The target is an archaeal toxin.

Target sequence: MITWKNKPLIPDHNRNADGEMVELGLEIYQVIELLETGAEISRRKKGIIEKWCHRGQSIYIVAVEDYEDYWLIRHVGKIRATKDKLKIMRGEHHA

Starting nanobody, numbered sequentially along the chain: QVQLQESGGGLVQAGGSLRLSCAASGSIVSKSIATWYRQAPGKQREWVATMTKKGHTLYASSVEGRFTLSRDNAKNTVYLQMNSLKPEDTAVYYCNLLDGGDDYWGQGTQVTVSS

A model of the two together, with the target as the first chain:
């Protein structure tokens, strides 16, 4: 599985997204799983979709940008799953 | 039913060069997104390079400046020219062609770079 919403994911070399994936031990299919299961974060950055995925004590972050033929992976990251971050993911404290 | 065959792998000393080929049995290369991945034993599969449908090339940080993607639509073949090879380039290299919603994979070709 290398496509999400019928377009492939390509890491952005200029942002070192390919290096971030290696550091985190993530292959393309795993980034797709994060995008499919993650909570979308409304960051108001034009053209960018950001997903947060709670996994154990961590939140994985994936940011992608929509291009005509592909999704550009701008960033993959891992942060600590604090109470405030989990509330942001659920949208329970921003309504 | 389209089949892909990678070739051109082998044993080479550090600093050497190899050219990998990914030949398709059907006329799909000109309209596909072509991607090379590699996997070393015990490690995750790593993205190496992509050629978009429009012919734009994108490279992983670890290979930029050393590897060059190209294609020959008449021969239905994608090439990966690998120069200045390093021991950390040792891996099985896989070609993927994505034509719309259909993706095609080869069996892989072993590249071994000795110090």
């Amino acid at each position: 599985m290398i496509t999400w919403k019928n377009k492939p994911l390509i890491p952005d070399h200029n942002r070192n997204a390919d290096g971030e994936m290696v550091e985190l031990g993530l292959e393309i299919y795993q980034v797709i799983e994060l995008l499919e299961t993650g909570a979308e974060i409304s960051r108001r950055k034009k053209g960018i979709i950001e997903k947060w995925c709670h996994r154990g004590q961590s939140i994985y972050i994936v940011a992608v940008e929509d291009y005509e033929d592909y999704w550009l992976i701008r960033h993959v990251g891992k942060i600590r799953a604090t109470k405030d971050k989990l509330k942001i993911m659920r949208g329970e404290h921003h309504a | 039913q389209v089949q892909l065959q990678e070739s051109g792998g082998g044993l080479v000393q550090a600093g050497g060069s190899l050219r990998l080929s990914c030949a398709a049995s059907g006329s799909i290369v000109s309209k596909s997104i072509a991607t090379w991945y590699r996997q070393a034993p015990g490690k995750q599969r790593e993205w190496v390079a992509t050629m978009t449908k429009k012919g734009h090339t994108l490279y992983a940080s670890s290979v930029e400046g050393r590897f060059t993607l190209s294609r020959d639509n008449a021969k239905n073949t994608v090439y990966l020219q690998m120069n200045s090879l390093k021991p950390e380039d040792t891996a099985v290299y896989y070609c993927n062609l994505l034509d719309g919603g259909d993706d095609y994979w080869g069996q892989g070709t072993q590249v071994t770079v000795s110090s």

All structures and outcomes here are computed rather than measured, so experiments might show different binding effects.

What does I33V/K53S/D99H do to predicted binding? It impairs it, and the starting design remains the incumbent. In the starting binder, I33 (CDR1) rests against target P8 and D69, K53 (CDR2) also meets D69, and D99 (CDR3) has no lasting contact. The mutant cannot be placed reliably on the target. Shortening both side chains beside D69 may be responsible, but the three swaps cannot be separated.

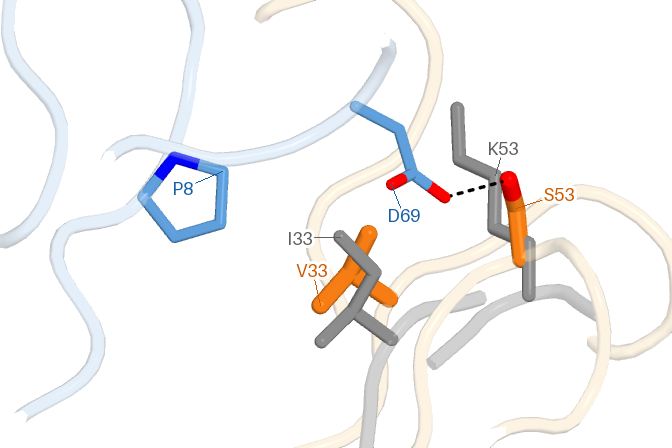
I33V and K53S near target P8 and D69, with old side chains in gray, new ones in orange and target residues in blue. Dashes in these pictures mark polar contacts in a single prediction; the description keeps to bonds found in a majority of the models.

Would T50I/L98I be preferred over the incumbent for engaging the target? Yes, it is predicted to bind far better and becomes the incumbent. In CDR2, T50 touched target I10, while I50 reaches both I10 and Y70, plausibly because a larger, nonpolar side chain suits that hydrophobic pair. In CDR3, I98 keeps the leucine's contacts with target T3 and P8.

The interface also shifts elsewhere. Binder Y37 gains target I2, and binder T52 and K53 add contacts with D69, while binder R45 gives up its salt bridge to target E27. Neither swap can claim the gain alone.

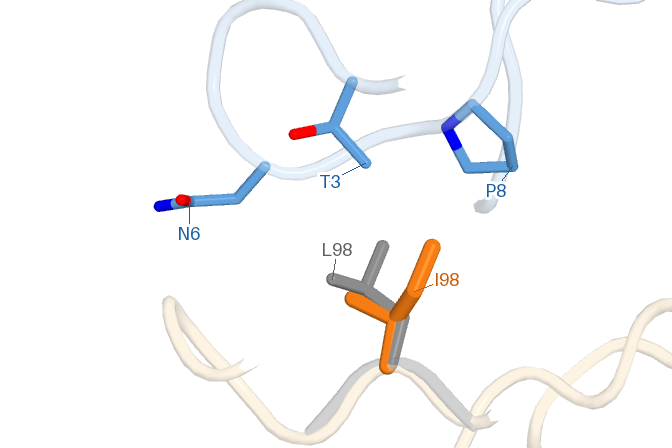
L98I near target T3, N6 and P8, with the old binder laid onto the new pose.

Would I50L/G101S be a step backward? No, the prediction is a step forward, and this mutant takes over. Binder L50 keeps target I10 and Y70 and adds P8, so leucine's branching may fit this patch better than isoleucine's. CDR3 position 101 only grazes target N6 as either glycine or serine, which points toward position 50 without proving it.

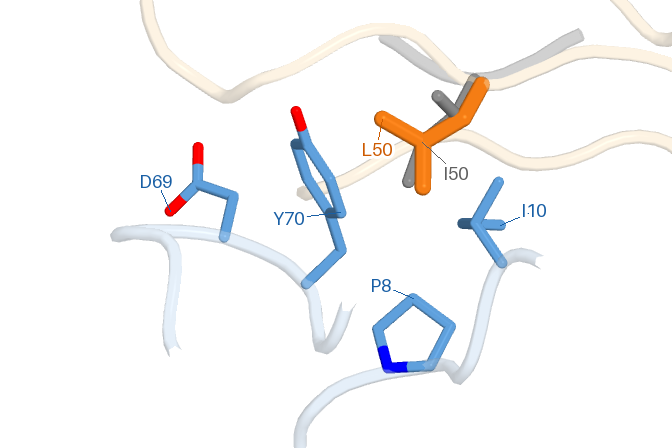
I50L among target P8, I10, D69 and Y70.

How does L58A/N96Q bind compared with the incumbent? It is predicted to bind much more weakly and is dropped. The incumbent's L58 (CDR2) lies against target Y70, and its N96 (CDR3) just brushes target I2. No dependable placement emerges for the mutant. Alanine would offer the tyrosine ring little surface, a likely cost, though the glutamine may contribute.

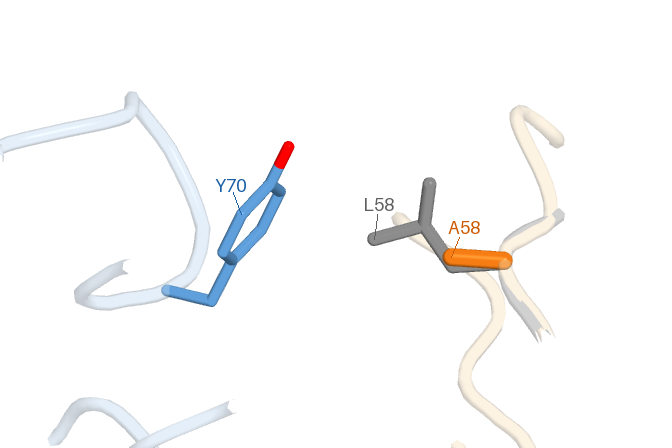
L58A beside target Y70, with the mutant laid onto the earlier design's pose.

Does I33N/K53H improve recognition of the target? No, predicted recognition is far worse, so the incumbent stays. Binder I33 touches target P8 and D69, and binder K53 holds D69 through close contact, a salt bridge and a backbone hydrogen bond. The mutant's position is uncertain. Histidine is shorter than lysine and mostly uncharged, so it would probably replace that salt bridge poorly; the asparagine's share is unknown.

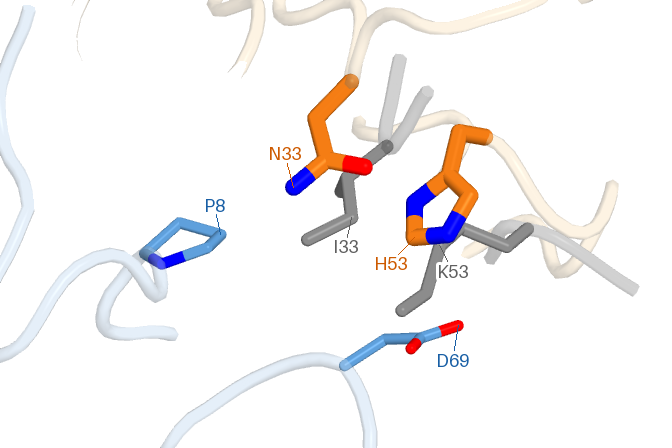
I33N and K53H near target P8 and D69.

What is the predicted effect of I33S/S101R/D103N on binding? It improves it, and all three swaps are carried forward. In CDR3, R101 makes a backbone hydrogen bond to target N6, which serine hardly reached. Binder N103 also hydrogen-bonds to N6, where aspartate had no stable partner. Amides can both donate and accept hydrogen bonds, so the two asparagines pair naturally.

Binder S33 keeps target D69 but lets go of P8, and binder I98 leaves target T3 and P8. Binder K53 gains target E68, and framework Q44 and R45 gain target Y29 and I2, respectively. The bonds to N6 may drive the improvement, but no swap is isolated. A large hydrophobic residue at 33 appears dispensable, which casts more suspicion on the earlier K53 swaps.

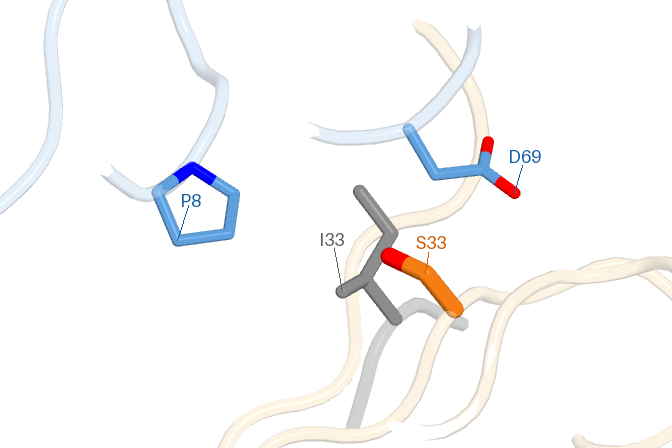
I33S near target P8 and D69.

Should L50E/L58V be chosen over the incumbent? No, the incumbent is expected to bind far better. Its L50 covers target P8 and Y70, and its L58 also meets Y70. The mutant yields no trustworthy complex. Glutamate would bring a charge onto a nonpolar patch near acidic target D69, and valine has less reach than leucine, so either could hurt.

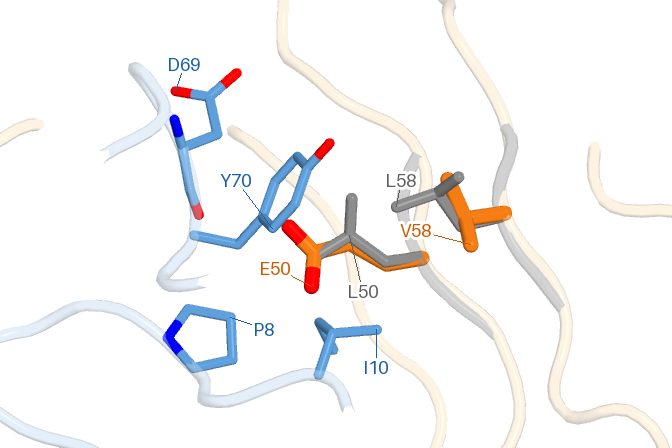
L50E and L58V near target P8, I10, D69 and Y70, with the mutant laid onto the earlier design's pose.

Is T52S/R101Y a setback for this binder? Yes, modelled binding worsens, and the incumbent holds. Binder T52 (CDR2) touches target D69 and Y70, whereas S52 keeps only D69, suggesting that threonine's methyl group helps cover the ring. Binder Y101 retains the backbone hydrogen bond to target N6, though losing arginine's charge could still matter. Framework W47 also loses target P11.

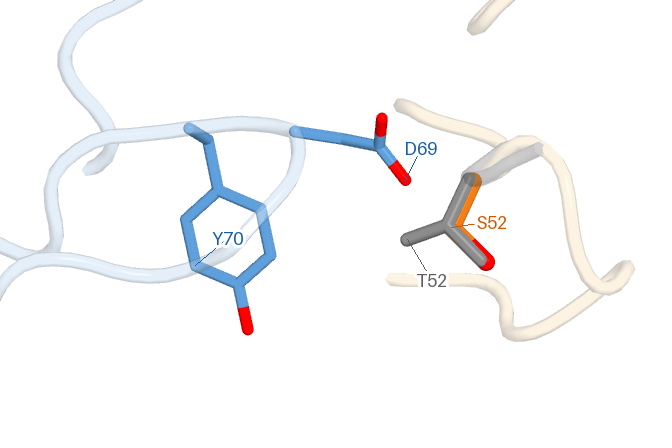
T52S beside target D69 and Y70.

How does T35V/I98M compare with the incumbent in its hold on the target? It is predicted to bind more weakly and is set aside. In CDR1, V35 settles against target P8, which threonine only skimmed. Binder M98 also meets P8, in place of isoleucine's contact with N6. Meanwhile, binder T52 loses target Y70 and binder K53 loses its salt bridge to E68. Extra contact with the proline apparently does not repay those losses.

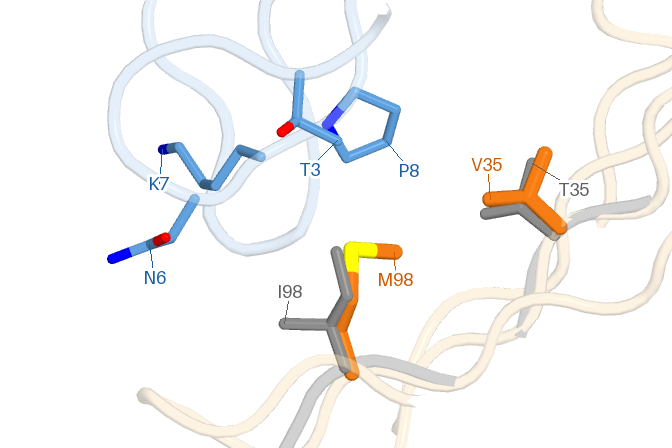
I98M and T35V near target T3, N6, K7 and P8.

Is the target better recognized by I98E/D102S? No, computed recognition falls sharply, and both swaps are discarded. The incumbent's I98 sits against target N6, while its D102 (CDR3) is at that residue's fringe. The mutant cannot be positioned with confidence. A carboxylate may be costly to bury where isoleucine sat, but the loss of D102 could also count.

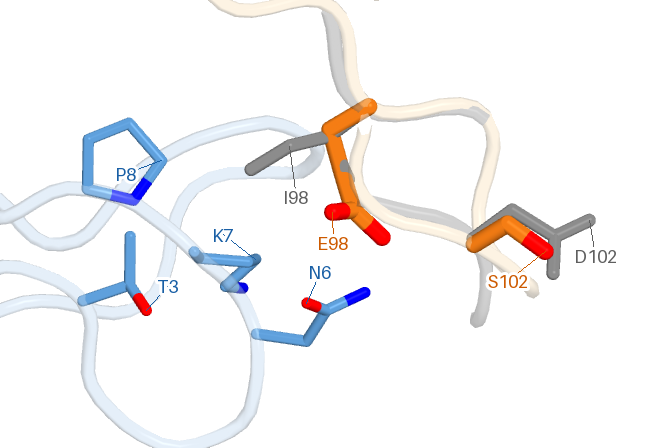
I98E and D102S near target T3, N6, K7 and P8, with the mutant laid onto the earlier design's pose.

What does L58S/I98V/D102G do to modelled binding? It impairs it severely, leaving the incumbent in place. The swaps shrink binder L58, which meets target Y70, and binder I98, which meets target N6, and remove the peripheral D102 side chain. No reliable arrangement is found. Lost nonpolar surface and a more flexible CDR3 are both possible causes.

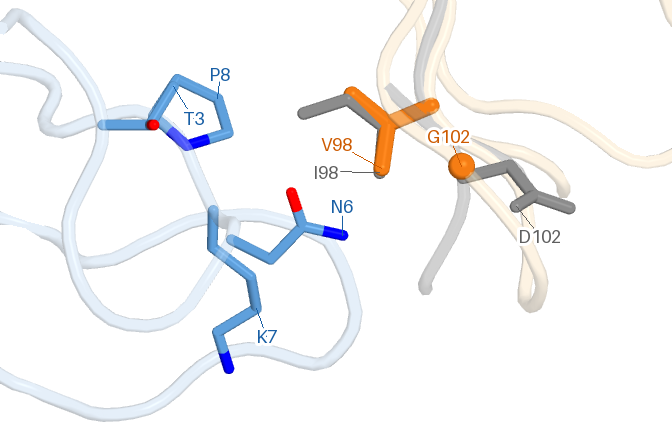
I98V and D102G near target T3, N6, K7 and P8, with the mutant laid onto the earlier design's pose.

Would L50V/L58I be favored over the incumbent? No, the incumbent is predicted to bind far better. Binder V50 touches target I10 but loses leucine's contacts with P8 and Y70. Binder I58 still meets Y70, and framework S61 loses target H13. Both swaps are hydrophobic, so length and shape seem to matter as well as polarity.

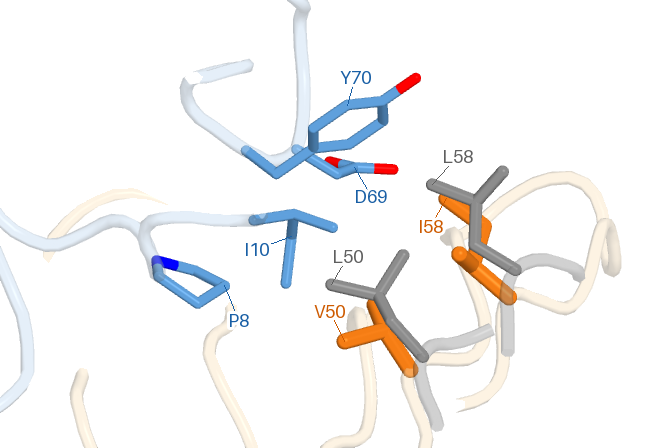
L50V and L58I near target P8, I10, D69 and Y70.

Would L50H/I98L set the binder back? Yes, predicted binding is much worse, and the incumbent remains. Binder H50 contacts target I10 and Y70 rather than P8 and Y70. Binder L98 meets target K7 instead of N6, and binder G100 loses its backbone hydrogen bond to N6. New contacts from binder L58 to target I10 and binder S61 to target D18 do not rescue it. A polar ring at 50 and a looser grip on N6 could each be at fault.

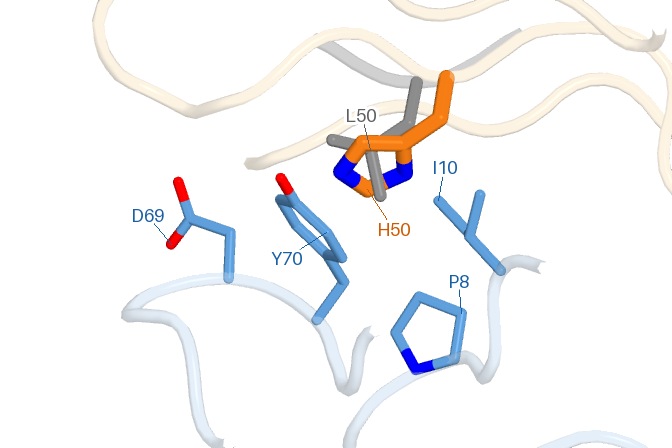
L50H among target P8, I10, D69 and Y70.

How tightly does D102K/N103Y bind relative to the incumbent? Much less tightly, by prediction, so it is not kept. Binder Y103 leans on target T3 in place of asparagine's hydrogen bond to N6, and binder K102 loses even aspartate's faint contact with N6. Binder I98 and G100 also release N6, and binder R45 releases target I2. This suggests that the CDR3 contacts around N6 depend on one another.

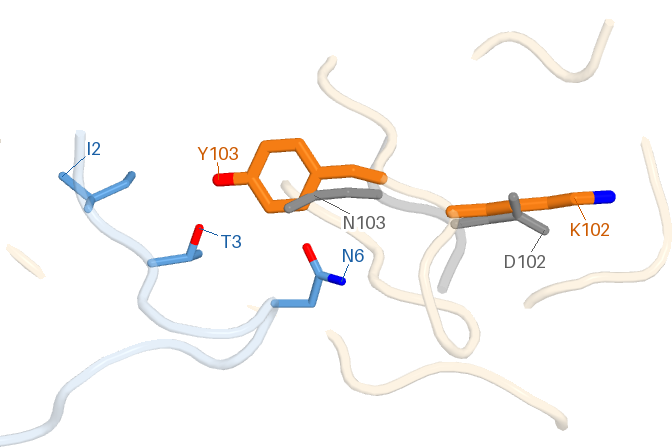
N103Y and D102K near target I2, T3 and N6.

Does L50F/N103R confer better recognition? No, it is predicted to be far poorer, and the incumbent stands. Binder L50 had covered target P8 and Y70, and binder N103 had hydrogen-bonded to target N6. Where the mutant sits is unresolved. Phenylalanine may be too bulky for the first site, or arginine too long for the second.

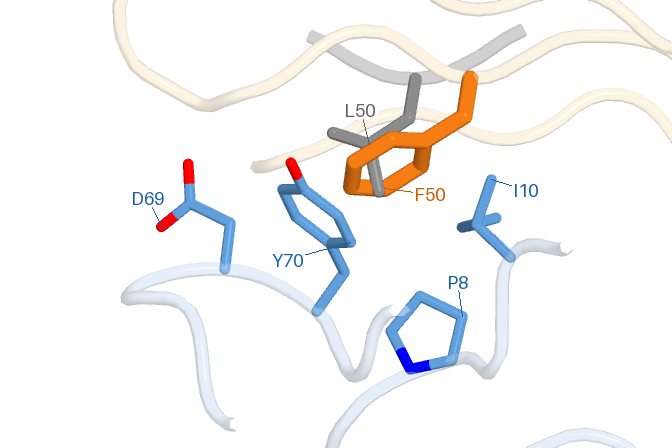
L50F near target P8, I10, D69 and Y70.

What is expected of binding after L58D/D102L? It suffers greatly, so neither swap is retained. The mutant puts a charge where binder L58 met target Y70, and a hydrophobic side chain where binder D102 grazed target N6. It has no convincing placement. Aspartate would be a poor partner for the nonpolar face of a tyrosine, although the leucine at 102 may share the blame.

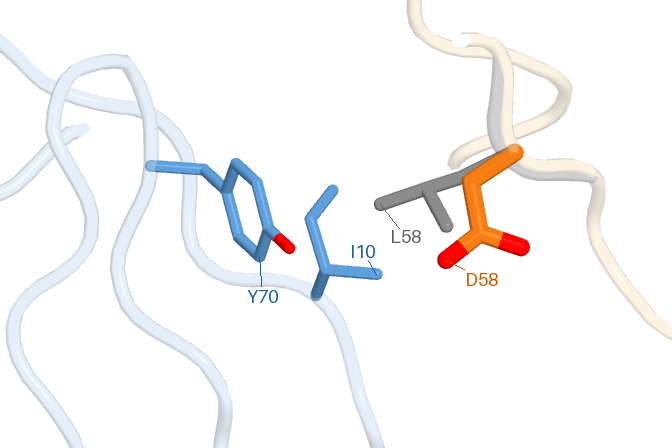
L58D near target I10 and Y70, with the mutant laid onto the earlier design's pose.

Would L58I/I98V be preferred for engaging the target? No, the incumbent is modelled as far better and stays. Binder I58 keeps the contact with target Y70, while the shorter V98 only brushes target N6, which isoleucine met fully. These modest changes do not fully explain so large a drop. Both mutants carrying L58I fare badly, so that swap may be harmful too.

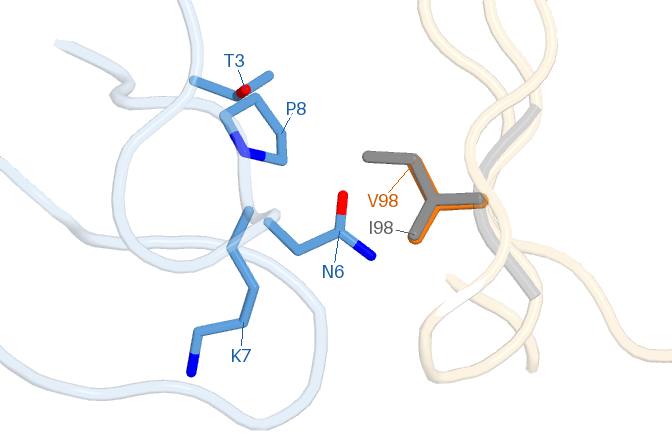
I98V near target T3, N6, K7 and P8.

The best design overall carries I33S/T50L/L98I/G101R/D103N. It is predicted to bind far better than the starting nanobody, with a confidently modelled interface.

Final sequence: QVQLQESGGGLVQAGGSLRLSCAASGSIVSKSSATWYRQAPGKQREWVALMTKKGHTLYASSVEGRFTLSRDNAKNTVYLQMNSLKPEDTAVYYCNLIDGRDNYWGQGTQVTVSS

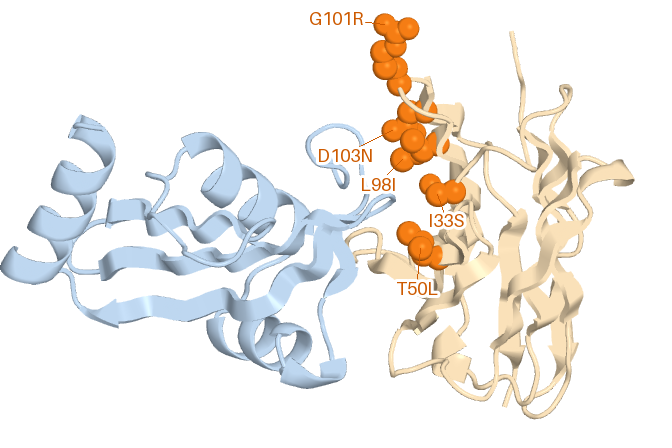
The whole final complex, with the target in pale blue, the binder in pale orange and side chains that differ from the start as orange spheres.

What does this target want from a binder? Around target P8, I10 and Y70, the predictions favor medium-sized nonpolar side chains: leucine at binder positions 50 and 58, supported by T52 and framework W47. At acidic target E68 and D69, they favor a long, positive side chain, binder K53, with a small serine sufficing at 33. At target N6, they favor isoleucine at binder 98, an asparagine hydrogen bond from 103, and backbone hydrogen bonds from G100 and R101. Framework Y37, R45 and W105 surround target I2.

The predictions disfavor charged, shorter or ring-shaped residues at binder 50, any tested replacement of L58 or I98, loss of K53, and bulky residues at 103. Mutants replacing binder D102 also fare poorly despite its slight contact. Because the swaps always come in groups, each of these preferences is an inference from combinations.